# Substitutions in a minibinder designed against a flavodoxin-like protein

The target is a flavodoxin-like domain-containing protein from Bacillota, possibly a single domain of it.

Target sequence: MRALVLYGSDRRLEAVAQGVAAGLEAAGLEVDRKRMDQVGAGPITTAQYQLVAVGSTSRGFLGGKVPAEVAETVPRCSRLQGKQTVAFIVPGPFGSTKTLRALMALLEKEGAWVQDFAALKSSAEAREFGSRLRNLLETR

Starting binder sequence: MSEEEREREKKIAEEAFDAIEKAIKDLINAVKAGEVKSEEELESVKKQLEDLKWAVYVIARGFLKEPKTRKRVKEIQMAMLELMEVAEQ

A model of the two together, with the target as the first chain:
Amino acid sequence: MRALVLYGSDRRLEAVAQGVAAGLEAAGLEVDRKRMDQVGAGPITTAQYQLVAVGSTSRGFLGGKVPAEVAETVPRCSRLQGKQTVAFIVPGPFGSTKTLRALMALLEKEGAWVQDFAALKSSAEAREFGSRLRNLLETR
Amino acid sequence: MSEEEREREKKIAEEAFDAIEKAIKDLINAVKAGEVKSEEELESVKKQLEDLKWAVYVIARGFLKEPKTRKRVKEIQMAMLELMEVAEQ
């Protein structure tokens, strides 16, 4: 099974995205990490992944919005209809839950099924989150 | 499977979703009432939230093609986000 960790370019996301990827790898998945400013122009292929984890930060003092980078990149992913996805953020001082809600709505607008969501303050929390995500992919 | 068995499973699923939503709302009220004070109590709320996320998945996975189920899951997720918000304070 393969997973994609697709995340915004904010430096705070690097450690958290690595943590999510490490947790998924510890659970036995092959993981690609892709930063949104490094994927180039054009469609982002997701058909090969059983899970797509998308990471963002909060925008602005009032929070509640995803950065334009995230809002513009997610729709470029192909084959998100019915895809199992998760949403994670690095919390800011305000509006973290509203930002997480906005990220989930962005994925849902593309037809994805958002199966889990979290605000992750550290690499350790991110690793724990990633390690649980295999459960979403287990046959019963 | 007969139509009667499928309808019974849907009714059971709907009742389970209602129970999960009530459990989340009860947790929200407990946090707002100041009944969740210690780090241990907050950790217990977080663990319960994770258990409830899993329960929603297990109930929903057989019915995810149905728009009513997706709408119900979304409503429950919105309650979960409210719980996260009040627990952050």

However plausible they seem, all structures and effects on binding described here are computed, not measured.

## 1. Leu64Ile

Leu64Ile is predicted to leave the stability of the complex about the same, so the starting design remains the running best. The position lies in the loop between binder helices 2 and 3, where both leucine and isoleucine pack against target Trp113. The aromatic ring apparently accepts either branching pattern.

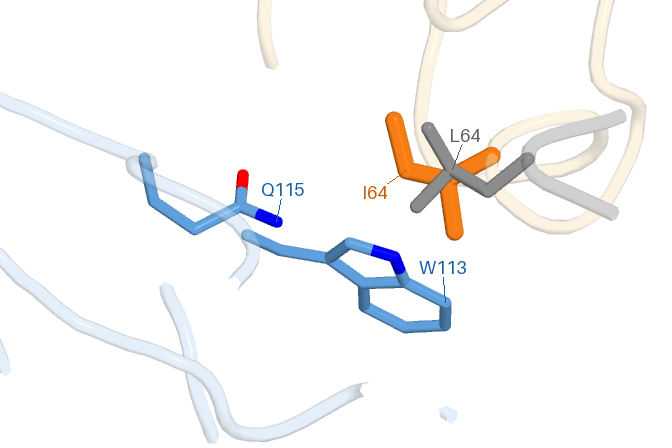
Leu64Ile beside target Trp113 and Gln115, with the old side chain in gray, the new one in orange and target residues in blue. Throughout, dashed lines are the polar contacts of just the one model drawn; some don't hold up in repeat predictions, and the text doesn't count them.

## 2. Glu15Ala

The prediction for Glu15Ala is essentially neutral, and the substitution is not kept. Neither glutamate nor alanine at this site in helix 1 makes a lasting contact with the target, which probably explains why the charge is dispensable.

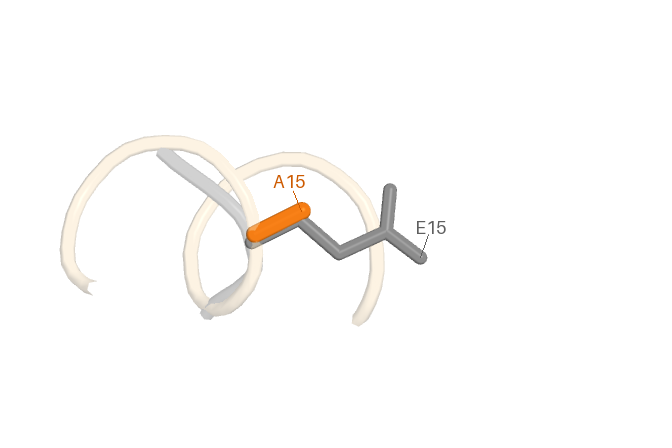
Glu15Ala, with no target residue near enough to be drawn.

## 3. Tyr57Thr

Tyr57Thr, in helix 2, is predicted to stabilize the complex and becomes the running best. Tyrosine packs on target Leu136 and hydrogen-bonds to its backbone, whereas threonine retains only the packing. Elsewhere, binder Arg61 gains a hydrogen bond to the backbone of target Asn135 and packs on Glu138, and binder Glu85 forms a salt bridge with target Arg101. The smaller side chain may let the binder settle into contacts that outweigh the lost bond.

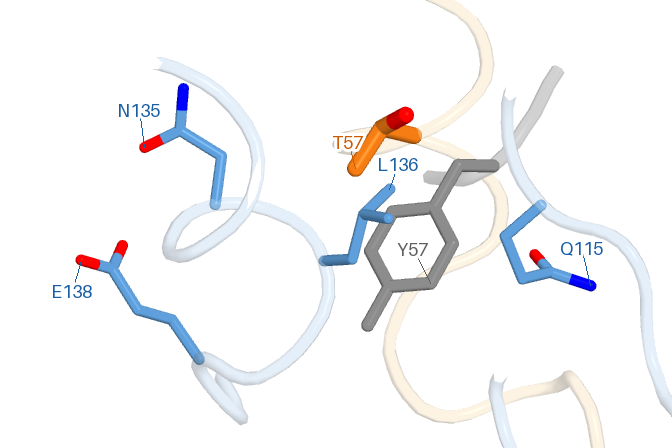
Tyr57Thr with target Gln115, Asn135, Leu136 and Glu138.

## 4. Glu50Asn and Met84Phe

Together, Glu50Asn and Met84Phe are predicted to destabilize the complex strongly, and both are discarded. In helix 2, Glu50 forms a salt bridge with target Arg132, while the neutral asparagine holds no steady contact. In helix 3, Met84 packs on target Phe117, but the rigid phenylalanine lies against Thr97 and Ala119 instead. Either loss could be costly, and this mutant cannot separate them.

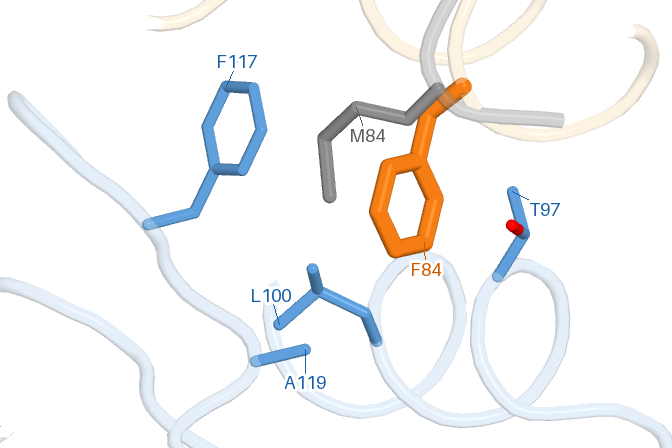
Met84Phe with target Thr97, Leu100, Phe117 and Ala119.

## 5. Trp54Glu

Stabilization is predicted for Trp54Glu, which joins Thr57 in the running best. The tryptophan in helix 2 packs on target Asn135, whereas glutamate only grazes Asn135 and Arg132. Binder Thr57 now packs on Asn135. Binder Lys53 loses its salt bridge with target Asp116 and approaches the like-charged Arg132, and binder Lys74 stops packing on target Glu108. These contacts do not clearly account for the gain, although an acid may suit this polar, positively charged neighborhood better than a bulky ring.

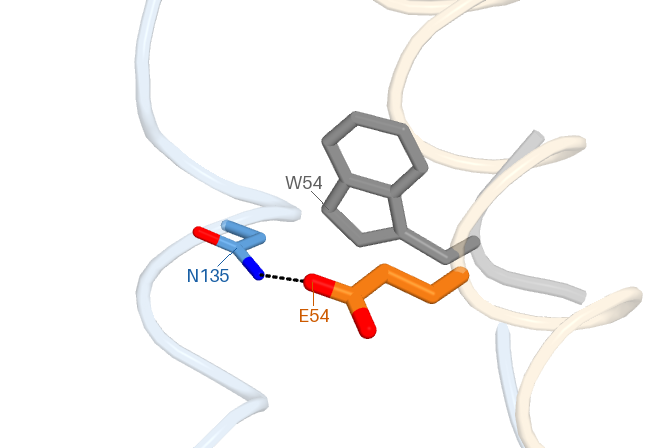
Trp54Glu beside target Asn135.

## 6. Leu64Asn and Gln77His

The mutant combining Leu64Asn and Gln77His is predicted to destabilize the complex and is set aside. Loop residue Leu64 packs on target Trp113 and Gln115, but asparagine keeps only Trp113. In helix 3, histidine packs on target Gln115 and Phe117 but lacks the hydrogen bond that Gln77 makes to the backbone of target Val114. Binder Met84 also loses contact with target Leu100. Poorer packing and the missing bond may both contribute, despite new polar contacts from binder Lys53 and Arg61.

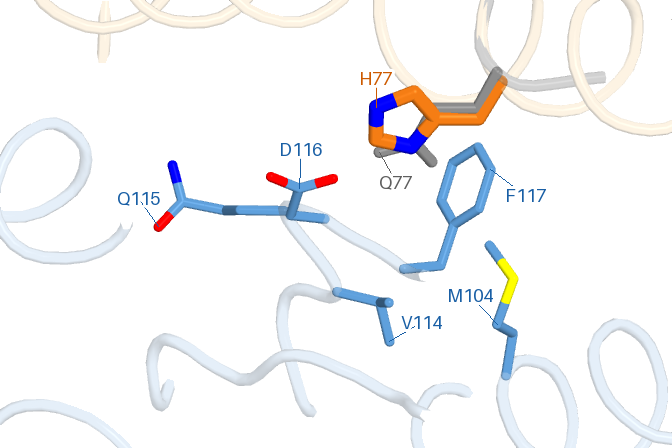
Gln77His with target Met104, Val114, Gln115, Asp116 and Phe117.

## 7. Leu52Ala

No appreciable change in stability is predicted for Leu52Ala, and the running best stands. Although the position belongs to helix 2, which supplies much of the interface, neither side chain steadily touches the target. Trimming it therefore removes no direct interaction.

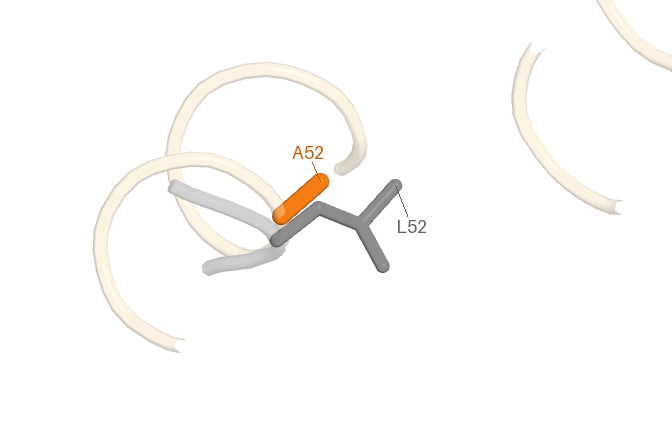
Leu52Ala, with no target residue close enough to be shown.

## 8. Glu54Arg and Met80Gln

A large destabilization is predicted when Glu54Arg is paired with Met80Gln, so neither is retained. Glu54 only brushes target Arg132, whereas arginine packs against it, bringing positive charges together. Gln80 in helix 3 still packs on target Phe117, as methionine does, but offers the ring a more polar partner. Binder Arg61 also loses its hydrogen bond to the backbone of target Asn135. Repulsion would fit the earlier preference for glutamate at position 54, but its share of the effect is unresolved.

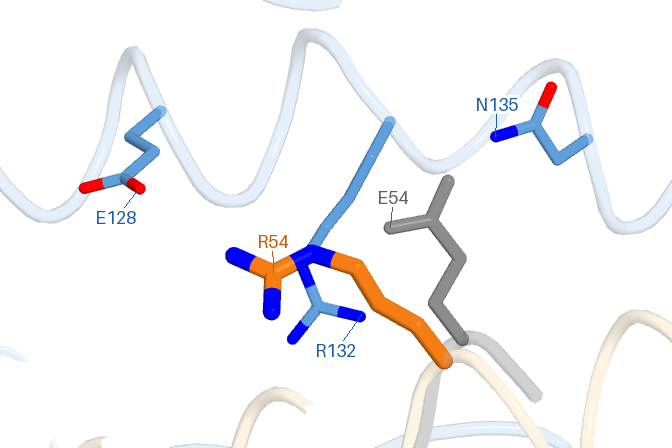
Glu54Arg with target Glu128, Arg132 and Asn135.

## 9. Phe63Leu

Phe63Leu is predicted neither to stabilize nor to destabilize the complex noticeably, and it is not adopted. The phenylalanine, in the loop after helix 2, packs on target Arg140, which leucine scarcely reaches. Binder Ile59 and Arg61 meanwhile gain backbone hydrogen bonds to Arg140, possibly offsetting the lost packing.

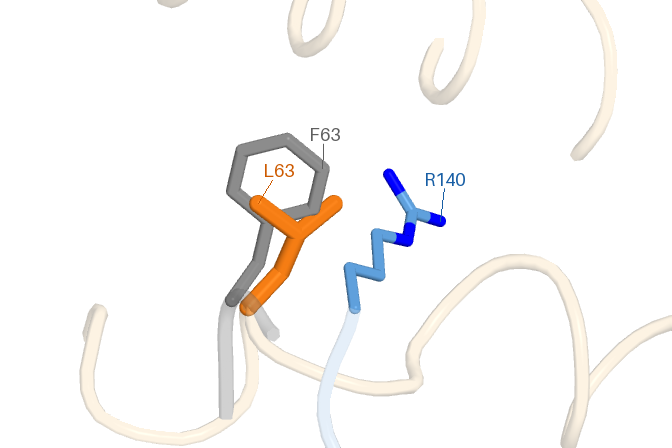
Phe63Leu beside target Arg140.

## 10. Glu82Gln

Glu82Gln, in helix 3, is predicted to destabilize the complex, so glutamate stays. Both side chains make only marginal contact with target Arg101. Binder Leu64 loses its packing on target Gln115, while binder Gln77 gains a hydrogen bond to that residue's backbone and binder Lys53 regains its salt bridge with target Asp116. The contacts give no clear explanation, but the acid may attract Arg101 at a distance, which a neutral amide would do far less.

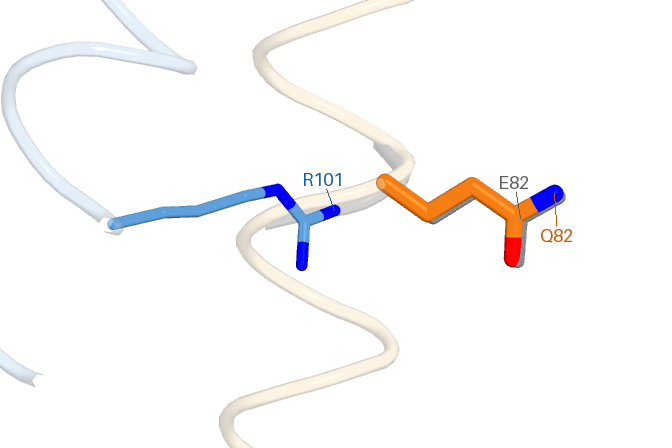
Glu82Gln beside target Arg101.

## 11. Lys53His and Glu82Lys

With Lys53His and Glu82Lys, the predicted destabilization is severe, and the running best is unchanged. In helix 2, Lys53 packs on Phe117 of a target strand and hydrogen-bonds to its backbone. Histidine keeps the packing and avoids the charge clash with target Arg132, but loses the bond. Lys82 hardly touches target Arg101, yet reverses a charge whose removal is already unfavorable. Binder Thr57 and Leu64 also lose packing on target Asn135 and Gln115, respectively. Both substitutions may contribute.

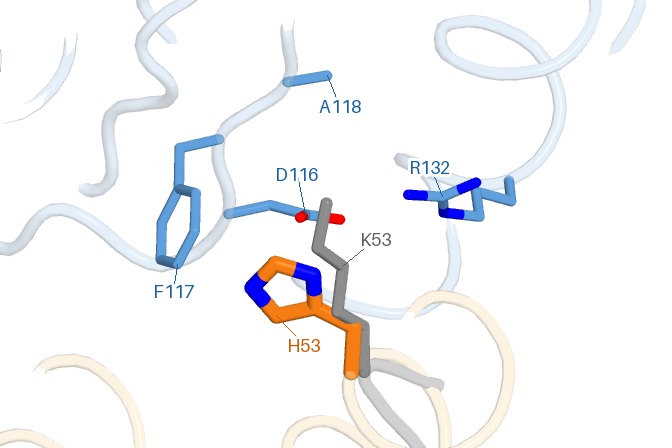
Lys53His with target Asp116, Phe117, Ala118 and Arg132.

## 12. Arg61His

Arg61His is predicted to destabilize the complex and is not carried forward. From the end of helix 2, arginine hydrogen-bonds to the backbone of target Asn135, forms a salt bridge with Glu138 and packs along the loop from Glu138 to Arg140. Histidine retains only the packing on Glu138 and Arg140. Being shorter and mostly uncharged, it probably cannot replace the reach and charge of arginine.

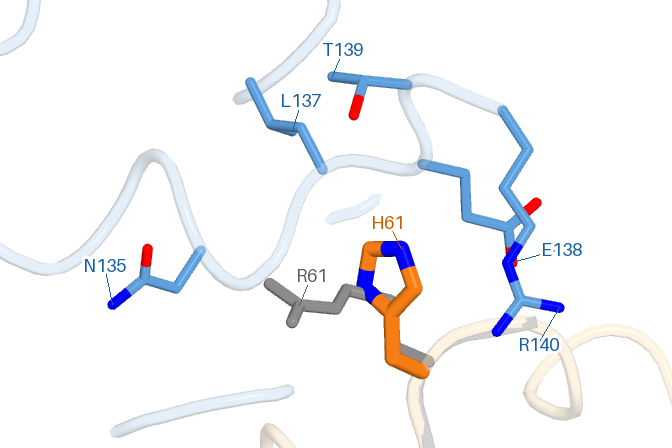
Arg61His with target Asn135, Leu137, Glu138, Thr139 and Arg140.

## 13. Lys74Trp

Destabilization is the predicted result of Lys74Trp, and lysine is retained. Lys74, in helix 3, forms a salt bridge with Glu108 on a target helix. Tryptophan instead packs on target Met104, Ala105 and Glu108, and the binder shifts position, with its Thr57 trading contact with target Asn135 for Gln115. The added packing apparently does not compensate for the lost charge pair and the displacement.

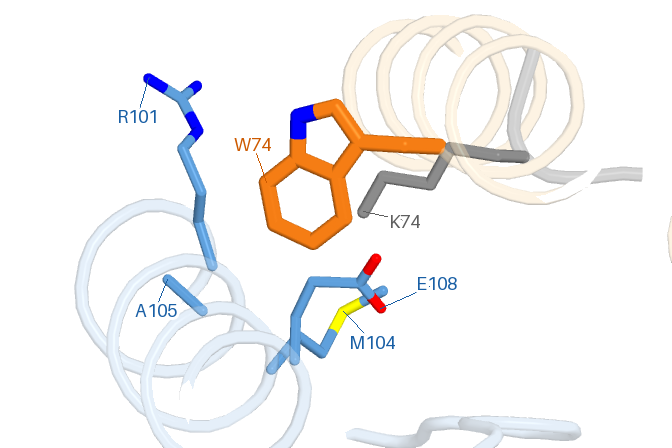
Lys74Trp with target Arg101, Met104, Ala105 and Glu108.

## 14. Glu85Lys

The charge reversal Glu85Lys is predicted to destabilize the complex greatly and is discarded. Both side chains pack on target Thr97 from the end of helix 3, but only glutamate forms a salt bridge with target Arg101. Binder Met78 gains packing on Arg101, while binder Leu64 loses it on target Trp113. The likeliest cause is the replacement of an attractive charge with a repulsive one, consistent with the results at position 82.

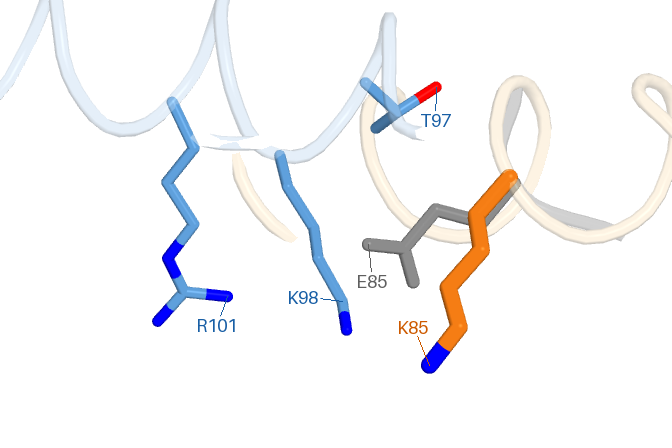
Glu85Lys with target Thr97, Lys98 and Arg101.

## 15. Met84Asn

For Met84Asn, the prediction is a large destabilization, leaving the running best as it is. Methionine packs on the hydrophobic target residues Leu100 and Phe117, whereas the short, polar asparagine contacts Thr97 instead. Phenylalanine at this position also misses Phe117, suggesting that the site needs flexibility and fit as well as nonpolar character. Binder Lys53 again pairs with target Asp116, as in several other destabilized mutants, so that salt bridge alone is a poor guide to stability.

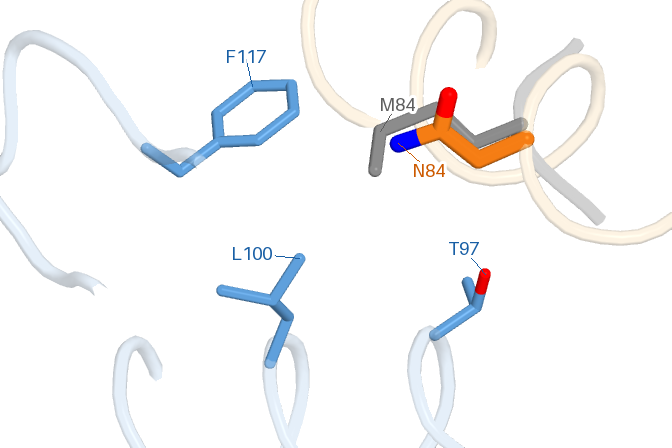
Met84Asn with target Thr97, Leu100 and Phe117.

## 16. Val58Ile and Gly62Asp

Val58Ile and Gly62Asp are jointly predicted to stabilize the complex, and both enter the running best. Neither original residue has a steady target contact. Ile58, in helix 2, just reaches target Asn135. Asp62, in the following loop, forms a salt bridge with target Arg140 and hydrogen-bonds to its backbone, while binder Arg61 gains a hydrogen bond to the backbone of target Glu138. The new polar network is a plausible source of the gain, but neither substitution is tested alone.

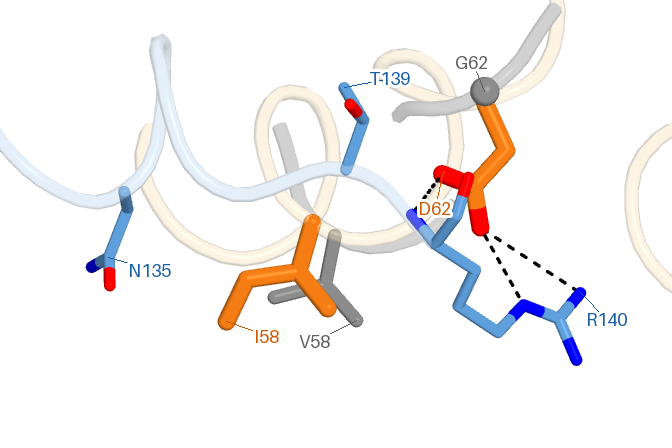
Gly62Asp and Val58Ile with target Asn135, Thr139 and Arg140.

## The final design and what the target favors

Final binder sequence: MSEEEREREKKIAEEAFDAIEKAIKDLINAVKAGEVKSEEELESVKKQLEDLKEAVTIIARDFLKEPKTRKRVKEIQMAMLELMEVAEQ

The best design overall carries Trp54Glu, Tyr57Thr, Val58Ile and Gly62Asp. Its interface is modelled with confidence, and it is predicted to form a much more stable complex than the starting design.

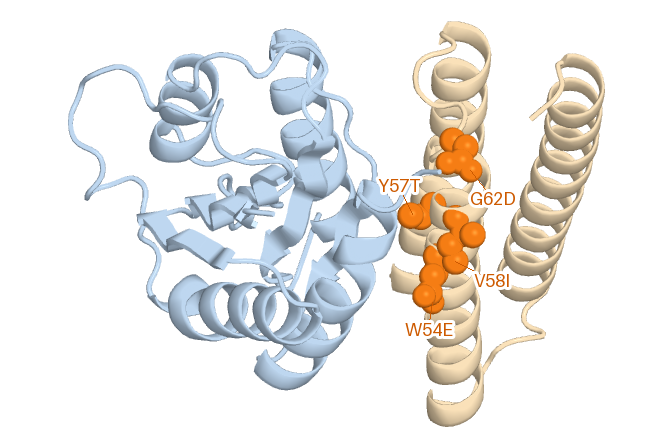
The final complex, with the target in pale blue, the binder in pale orange and side chains that differ from the start as orange spheres.

The predictions favor nonpolar packing around target Phe117 and Leu100. Binder Met80, Leu81 and Met84 supply it, with methionine preferred over asparagine at position 84 and Leu81 untested. Binder Lys53 and Gln77 flank this patch with hydrogen bonds to the target backbone, although each is changed only in a double mutant. Against target Trp113, binder position 64 accepts leucine or isoleucine.

Around this core, the predictions favor complementary charges. Acidic binder residues suit the target's arginines: Glu82 and Glu85 near Arg101, Glu50 and Glu54 near Arg132, and Asp62 at Arg140. Single substitutions support positions 54, 82 and 85, with Glu54 hydrogen-bonding to target Asn135 in the final model. Long basic side chains suit the target's glutamates, with binder Arg61 at Glu138 and Lys74 at Glu108. A compact threonine is preferred at binder position 57, against target Asn135 and Leu136.

The changes predicted to be worth avoiding are new positive charges near target Arg101 and probably Arg132, a short polar residue at binder position 84, and rings in place of the salt-bridging binder residues Arg61 and Lys74. Aromatic bulk at binder positions 54 and 57 also fares worse than the smaller polar replacements in the final design.